The target is a CASTOR ACT domain-containing protein from Dermatophilaceae: MTMTHDRIPTAAGRPGWALRLHHADLVFARLAAGSDVPDWAKGARPLSTVAWNEGETSVLAPADVVPHDVDRFGPWRAFEVEGHVDFLLTGVLHGILSPLAAAQIAVTTVSTYRTDWILVPTDHVDQAVNVWRYQGYVVTTDATDGADGSAATTEGGRA

The starting design was a 64-residue minibinder: GLRIVDYYEDNGTLTRLIYDENGRLIRAYYLEPISEDVFLLFIHTLNPETGRFEVDIYRLYRHR

Modelled complex:
Amino acid sequence: MTMTHDRIPTAAGRPGWALRLHHADLVFARLAAGSDVPDWAKGARPLSTVAWNEGETSVLAPADVVPHDVDRFGPWRAFEVEGHVDFLLTGVLHGILSPLAAAQIAVTTVSTYRTDWILVPTDHVDQAVNVWRYQGYVVTTDATDGADGSAATTEGGRA
Amino acid sequence: GLRIVDYYEDNGTLTRLIYDENGRLIRAYYLEPISEDVFLLFIHTLNPETGRFEVDIYRLYRHR
Repeated sequence: MTMTHDRIPTAAGRPGWALRLHHADLVFARLAAGSDVPDWAKGARPLSTVAWNEGETSVLAPADVVPHDVDRFGPWRAFEVEGHVDFLLTGVLHGILSPLAAAQIAVTTVSTYRTDWILVPTDHVDQAVNVWRYQGYVVTTDATDGADGSAATTEGGRA
Repeated sequence: GLRIVDYYEDNGTLTRLIYDENGRLIRAYYLEPISEDVFLLFIHTLNPETGRFEVDIYRLYRHR
């Protein structure tokens, strides 16, 4: 068996952190304004958030925990910005989002104390991953949050 | 020593991640099948001087 190859020209280097894809479909659930935090969202993995404003209580949560009779928007898959990120640098989020916009992929974001989460419609995840990898971003899927069958190799035991 | 993690993604891409002794990701490989005899190989390497990943991308052709 013989392999040949062509090298594809690439862009300049990208930051030394990764985008970690989480397995769950997330949805935004709409609750009446002033609603308390629903029990089904508390501790839901990989992420849940609650926002209150004058018009609604909005809950981001895994689709499978949201009651079926609740208005919902989605589904989305979540990419966590993971690693040592200097959020004081300008353009970090712009660098992540602009390639998706150029590819006409819808995106939204959620910020937590530690990092940003990038939400991509479930049916555009494979395209988003390819777009980011072509741009030089590392995208990983071996999450410890119960992601499917990532196999750690026993070859890592070499000395 | 280095820690190496290999897995297949749902779309058939073979992924290898290489971490240094401090748990920092230093190299990532993605081998994506395009067709029976054509693959895309992504190689991401952490440049220790800049702290940035550099990517090399190859289209591979298997000959019968």

The site had two parts. The binder's fifth strand paired with the target's extended N-terminal segment, while its sheet covered the target's helical residues Asn130, Arg133 and Tyr134 and the following stretch from Gly136 to Thr141. All structures and binding outcomes here were predicted, and none was measured.

## Mutant 1: I4T/F53E

I4T/F53E was predicted to bind far worse and was dropped. In strand 5, binder Phe53 had rested against target Gly16 and Val138, while binder Ile4 only grazed the target's C-terminal tail. A carboxylate probably suits the Val138 surface poorly, but the mutant could not be placed reliably, and neither edit was tested alone.

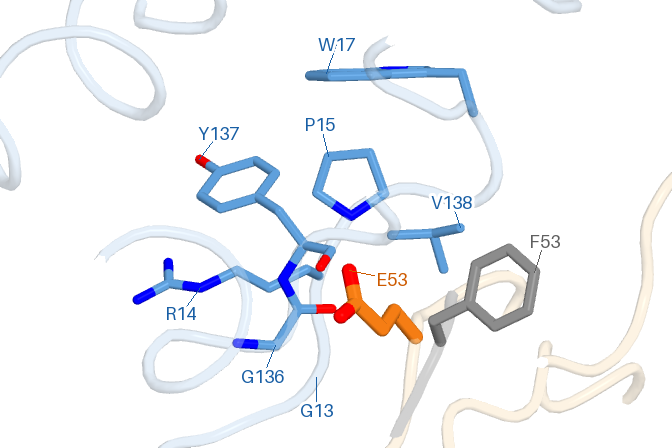
F53E laid onto the parent's pose near target Arg14, Trp17 and Val138, with the old side chain gray, the new one orange and target residues blue. In every panel, a dashed line is a polar contact in that particular model; the text goes by what most predictions agree on, which may be fewer bonds.

## Mutant 2: F42D/L46I

F42D/L46I, both in strand 4, was predicted to impair binding and was discarded. Binder Phe42 had lain against target Arg133 and Tyr134, whereas binder Leu46 just brushed target Gly16. Losing the ring's broad surface is the likelier cause, though no dependable model of the complex emerged.

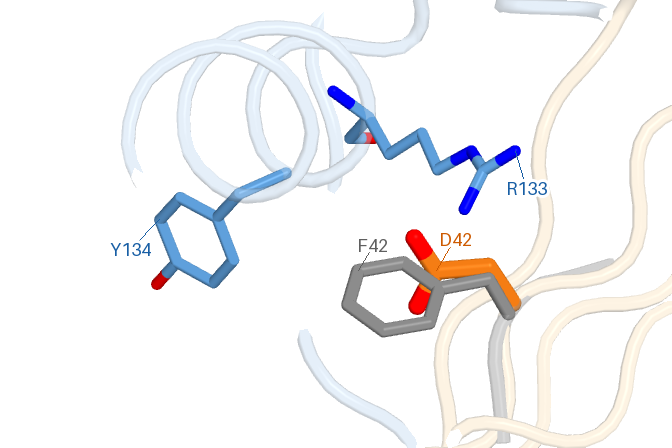
F42D beside target Arg133 and Tyr134.

## Mutant 3: L40D

L40D was predicted to bind far better and became the parent sequence. In strand 4, Leu40 had simply leaned on target Tyr134. Aspartate kept that packing and added a hydrogen bond, and binder Glu32 gained one to the same tyrosine. The tyrosine's hydroxyl apparently favors a polar partner here.

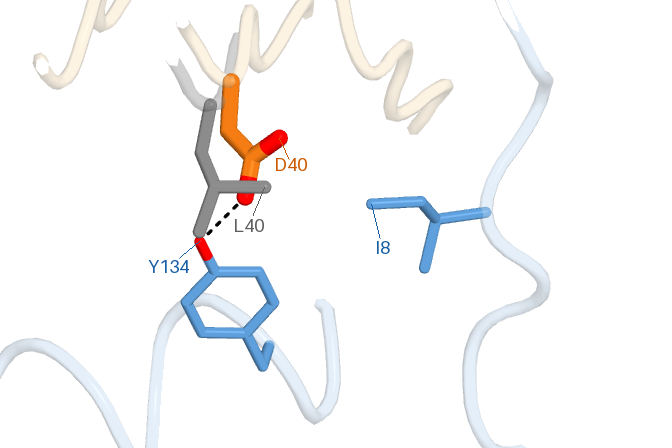
L40D with target Ile8 and Tyr134.

## Mutant 4: E9D/L60I

E9D/L60I was predicted to be damaging, so the parent sequence stood. In strand 1, binder Asp9 retained glutamate's salt bridge to target Arg133 but lost the hydrogen bond to Thr141, plausibly through shorter reach. In strand 5, Ile60 only skimmed target Met3, where leucine had packed. Either loss could have mattered.

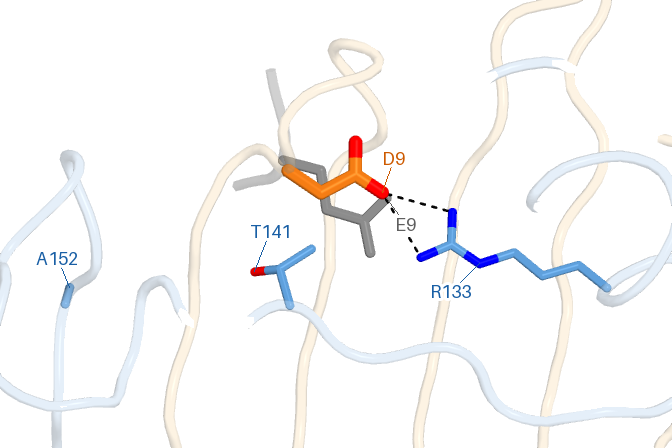
E9D with target Arg133, Thr141 and Ala152.

## Mutant 5: Y7K/Y8L

The strand 1 pair Y7K/Y8L was predicted to be tolerated, without gain, and was not kept. Binder Lys7 still hydrogen-bonded to target Thr141 and the Asp142 backbone, which may have made the lost ring packing dispensable. Binder position 8 had no steady contact before or after.

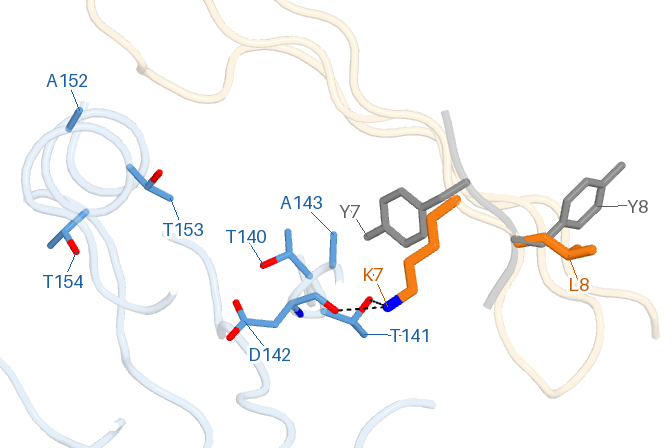
Y7K/Y8L near target Thr141, Asp142 and Ala143.

## Mutant 6: D10M/F53K

With D10M/F53K, predicted binding was far worse, and the parent sequence stayed. Binder loop position 10 made no lasting contact in either form. Binder Lys53 still reached target Val138 and also met Gly16, but lacked phenylalanine's backbone hydrogen bond to Pro15. This again suggested that charge suits position 53 poorly, although an indirect effect of D10M remained possible.

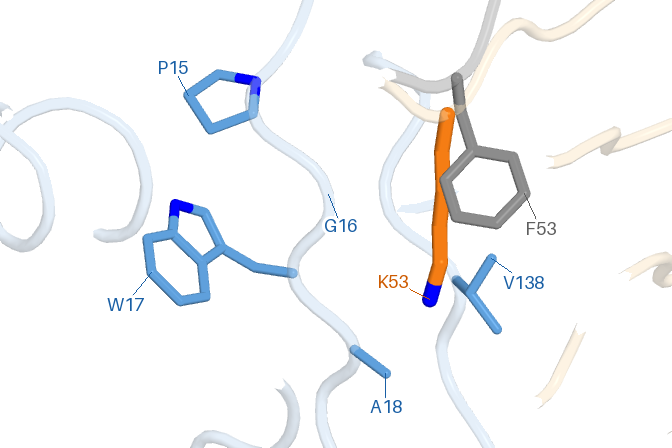
F53K among target Pro15, Gly16 and Val138.

## Mutant 7: G1H/E32Q

G1H/E32Q was predicted to improve binding, and both edits were carried forward. Binder His1 lightly touched target Gly156 and Gly157, where glycine had made no steady contact. In strand 3, the neutral Gln32 kept the hydrogen bond to target Asn130 but gave up the one to Tyr134. These small changes do not clearly explain the gain.

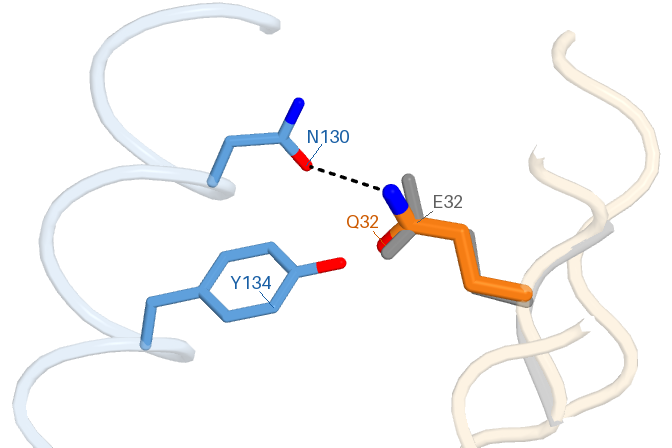
E32Q with target Asn130 and Tyr134.

## Mutant 8: H44D/L60Q

H44D/L60Q was predicted to be severely damaging and was set aside. In strand 4, Asp44 sat against target Val138 as histidine had, putting a charge beside a nonpolar side chain. Binder Gln60 met target His5 instead of Met3. Both edits plausibly mismatched hydrophobic surfaces, and their effects could not be separated.

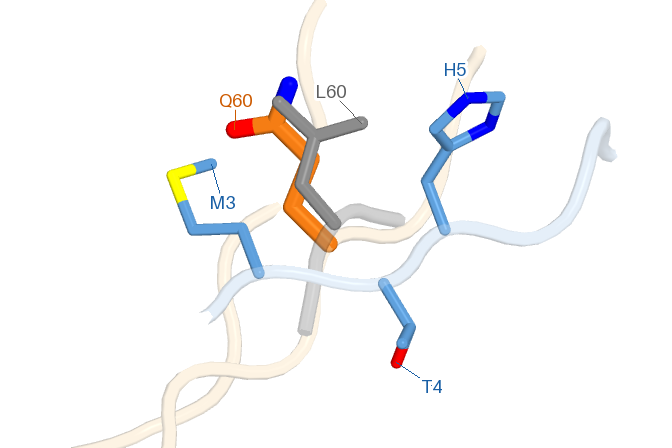
L60Q alongside target Met3, Thr4 and His5.

## Mutant 9: H1G/D40L

The double reversion H1G/D40L was predicted to bind far worse and was not adopted. Binder Leu40 kept the packing on target Tyr134 but could not hydrogen-bond to it, consistent with mutant 3. Binder Gly1 lost its light touch on the target's tail, and backbone pairing with target Ala152, Thr154 and Gly156 also disappeared, so both reversions may have contributed.

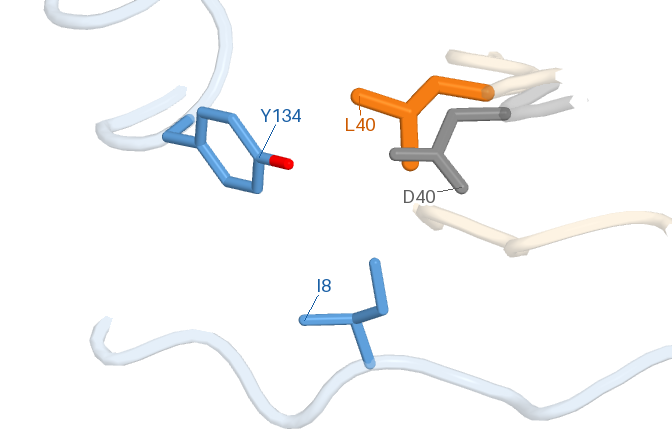
D40L with target Ile8 and Tyr134.

## Mutant 10: V55A

V55A left predicted binding about the same, and the parent sequence kept valine. In strand 5, alanine still met target Gly136 but no longer Thr10, suggesting that the latter contact contributed little.

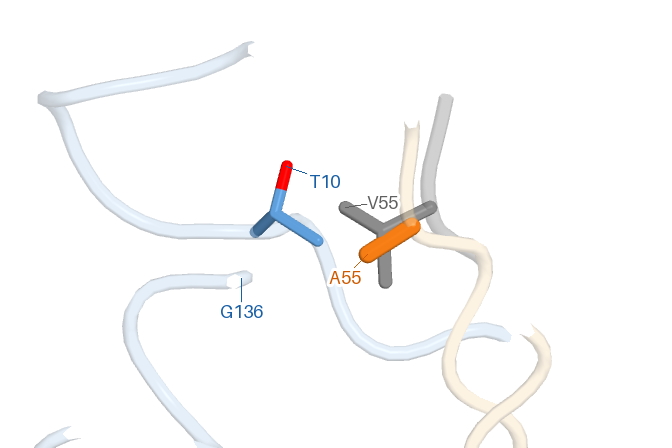
V55A near target Thr10 and Gly136.

## Mutant 11: V5A

V5A was predicted to be neutral and was not retained. In strand 1, valine had only grazed target Ala152 and Thr153, and alanine still grazed Ala152. There was apparently little side-chain packing to lose.

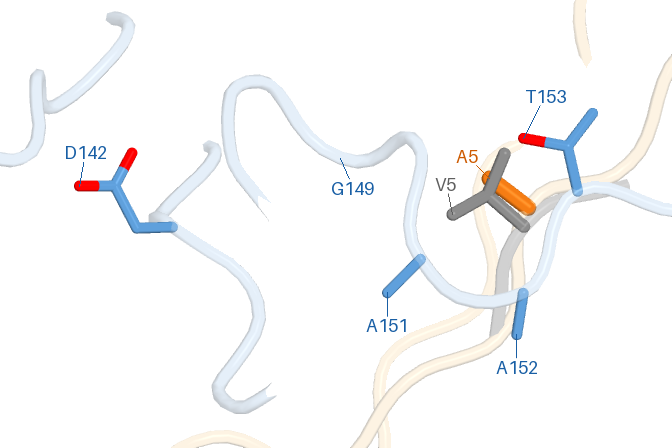
V5A near target Ala151, Ala152 and Thr153.

## Mutant 12: Y30F/R62I

Y30F/R62I was predicted to be advantageous and became the parent sequence. In strand 3, Phe30 gave up tyrosine's hydrogen bond to the target Val139 backbone but packed against Val138 and Val139 as well as Arg133. In strand 5, Ile62 kept arginine's contact with target Met1 but not Met3. Broader nonpolar packing at position 30 is a reasonable explanation, though that edit was not isolated.

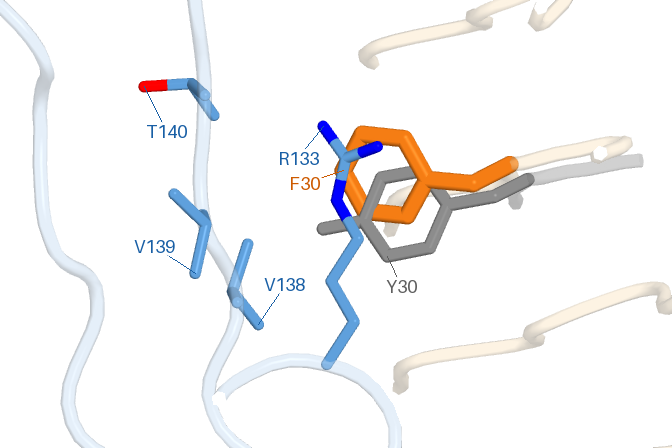
Y30F against target Arg133, Val138 and Val139.

## Mutant 13: R52V/H63T

R52V/H63T was predicted to bind about equally well, leaving the parent sequence unchanged. Binder position 52 traded target Trp17 for Gly13 and Arg14. Binder Thr63 lost histidine's packing on target Thr2 and Thr4 and its hydrogen bond to Thr4, yet stayed paired with the Thr2 backbone. At these ends of strand 5, the backbone seemed to matter more than the side chains.

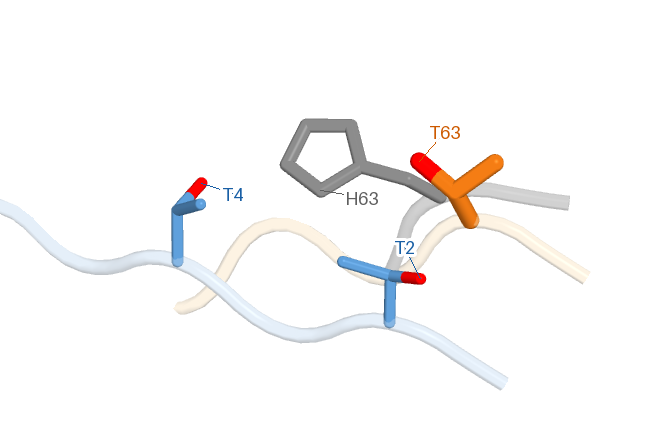
H63T with target Thr2 and Thr4.

## Mutant 14: F30Y/F42Y

F30Y/F42Y was predicted to impair binding greatly and was dropped. Binder Tyr30 regained its hydrogen bond to target Val139 but lost the packing on both valines. The binder shifted, and its Tyr42 and Asp40 both lost contact with target Tyr134. Since Tyr30 had earlier coexisted with those contacts, the added hydroxyl at position 42 is the stronger suspect.

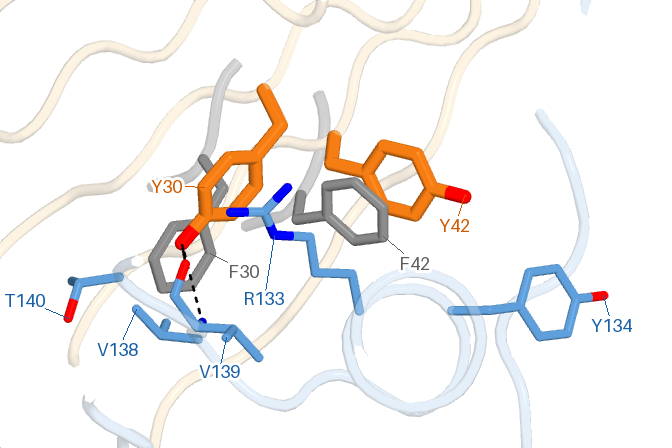
F30Y/F42Y with target Arg133, Tyr134, Val138 and Val139.

## Mutant 15: Y8R/T15V

Y8R/T15V was predicted to bind better, and both edits were kept. Binder Tyr8 had brushed target Ala143, but neither Arg8 nor either residue at position 15, in strand 2, made steady contact. Direct contacts therefore do not explain the result. Binder Tyr7 and Glu9 did gain interactions with target Thr141, perhaps through a subtle settling of the sheet.

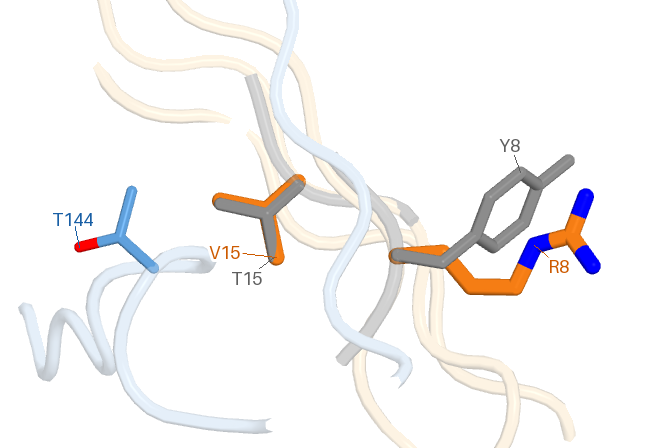
Y8R/T15V with target Thr144.

## Mutant 16: T45V/V55Q

T45V/V55Q was predicted to make little difference and was not carried forward. Binder position 45, in strand 4, had no steady contact either way. Binder Gln55 stayed on target Gly136 and exchanged packing on Thr10 for hydrogen bonds to Arg14 and the Arg133 backbone. Those bonds may only have repaid the cost of taking the amide out of water.

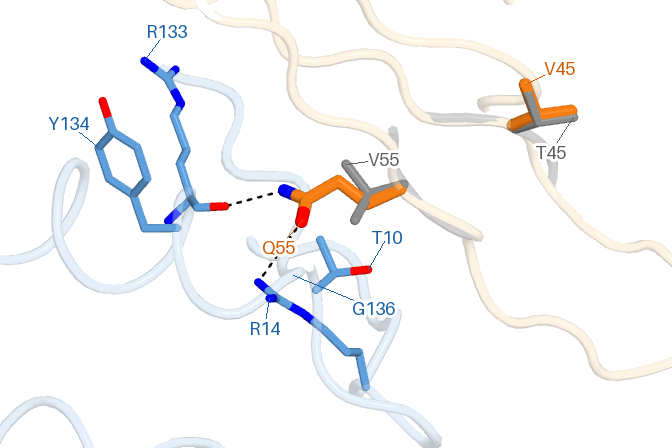
T45V/V55Q with target Thr10, Arg14, Arg133 and Gly136.

## The final design

The best design was mutant 15, carrying G1H/Y8R/T15V/Y30F/E32Q/L40D/R62I: HLRIVDYREDNGTLVRLIYDENGRLIRAYFLQPISEDVFDLFIHTLNPETGRFEVDIYRLYIHR

It was predicted to bind far better than the start, with a confidently modelled interface.

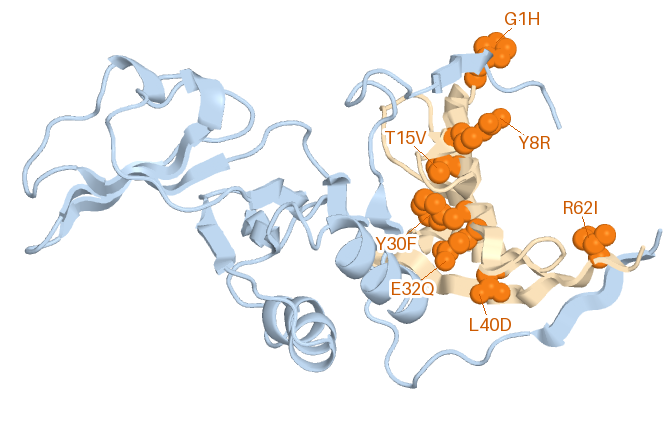
The final complex, with the target pale blue, the binder pale orange and side chains that differ from the start as orange spheres.

## What this target wants

The predictions favored a sheet that paired along both edges, through strand 5 with the target's N-terminal segment and through strand 1 with target Ala152 and Thr154. The clearest side-chain preference, isolated by a single edit, was for aspartate over leucine at binder position 40, hydrogen-bonding to target Tyr134.

The other preferences rested on paired edits and were less certain. They pointed to phenylalanine at binder positions 30, 42 and 53 and histidine at 44, together covering target Arg133, Tyr134 and Val138. They also favored binder Leu60 against target Met3, and binder Glu9, long enough to reach both target Arg133 and Thr141.

Binder positions 5, 7, 52, 55 and 63 tolerated the substitutions tried. The predictions argued against charge at 53, aspartate at 42 or 44, an added hydroxyl at 42, and a return to leucine at 40.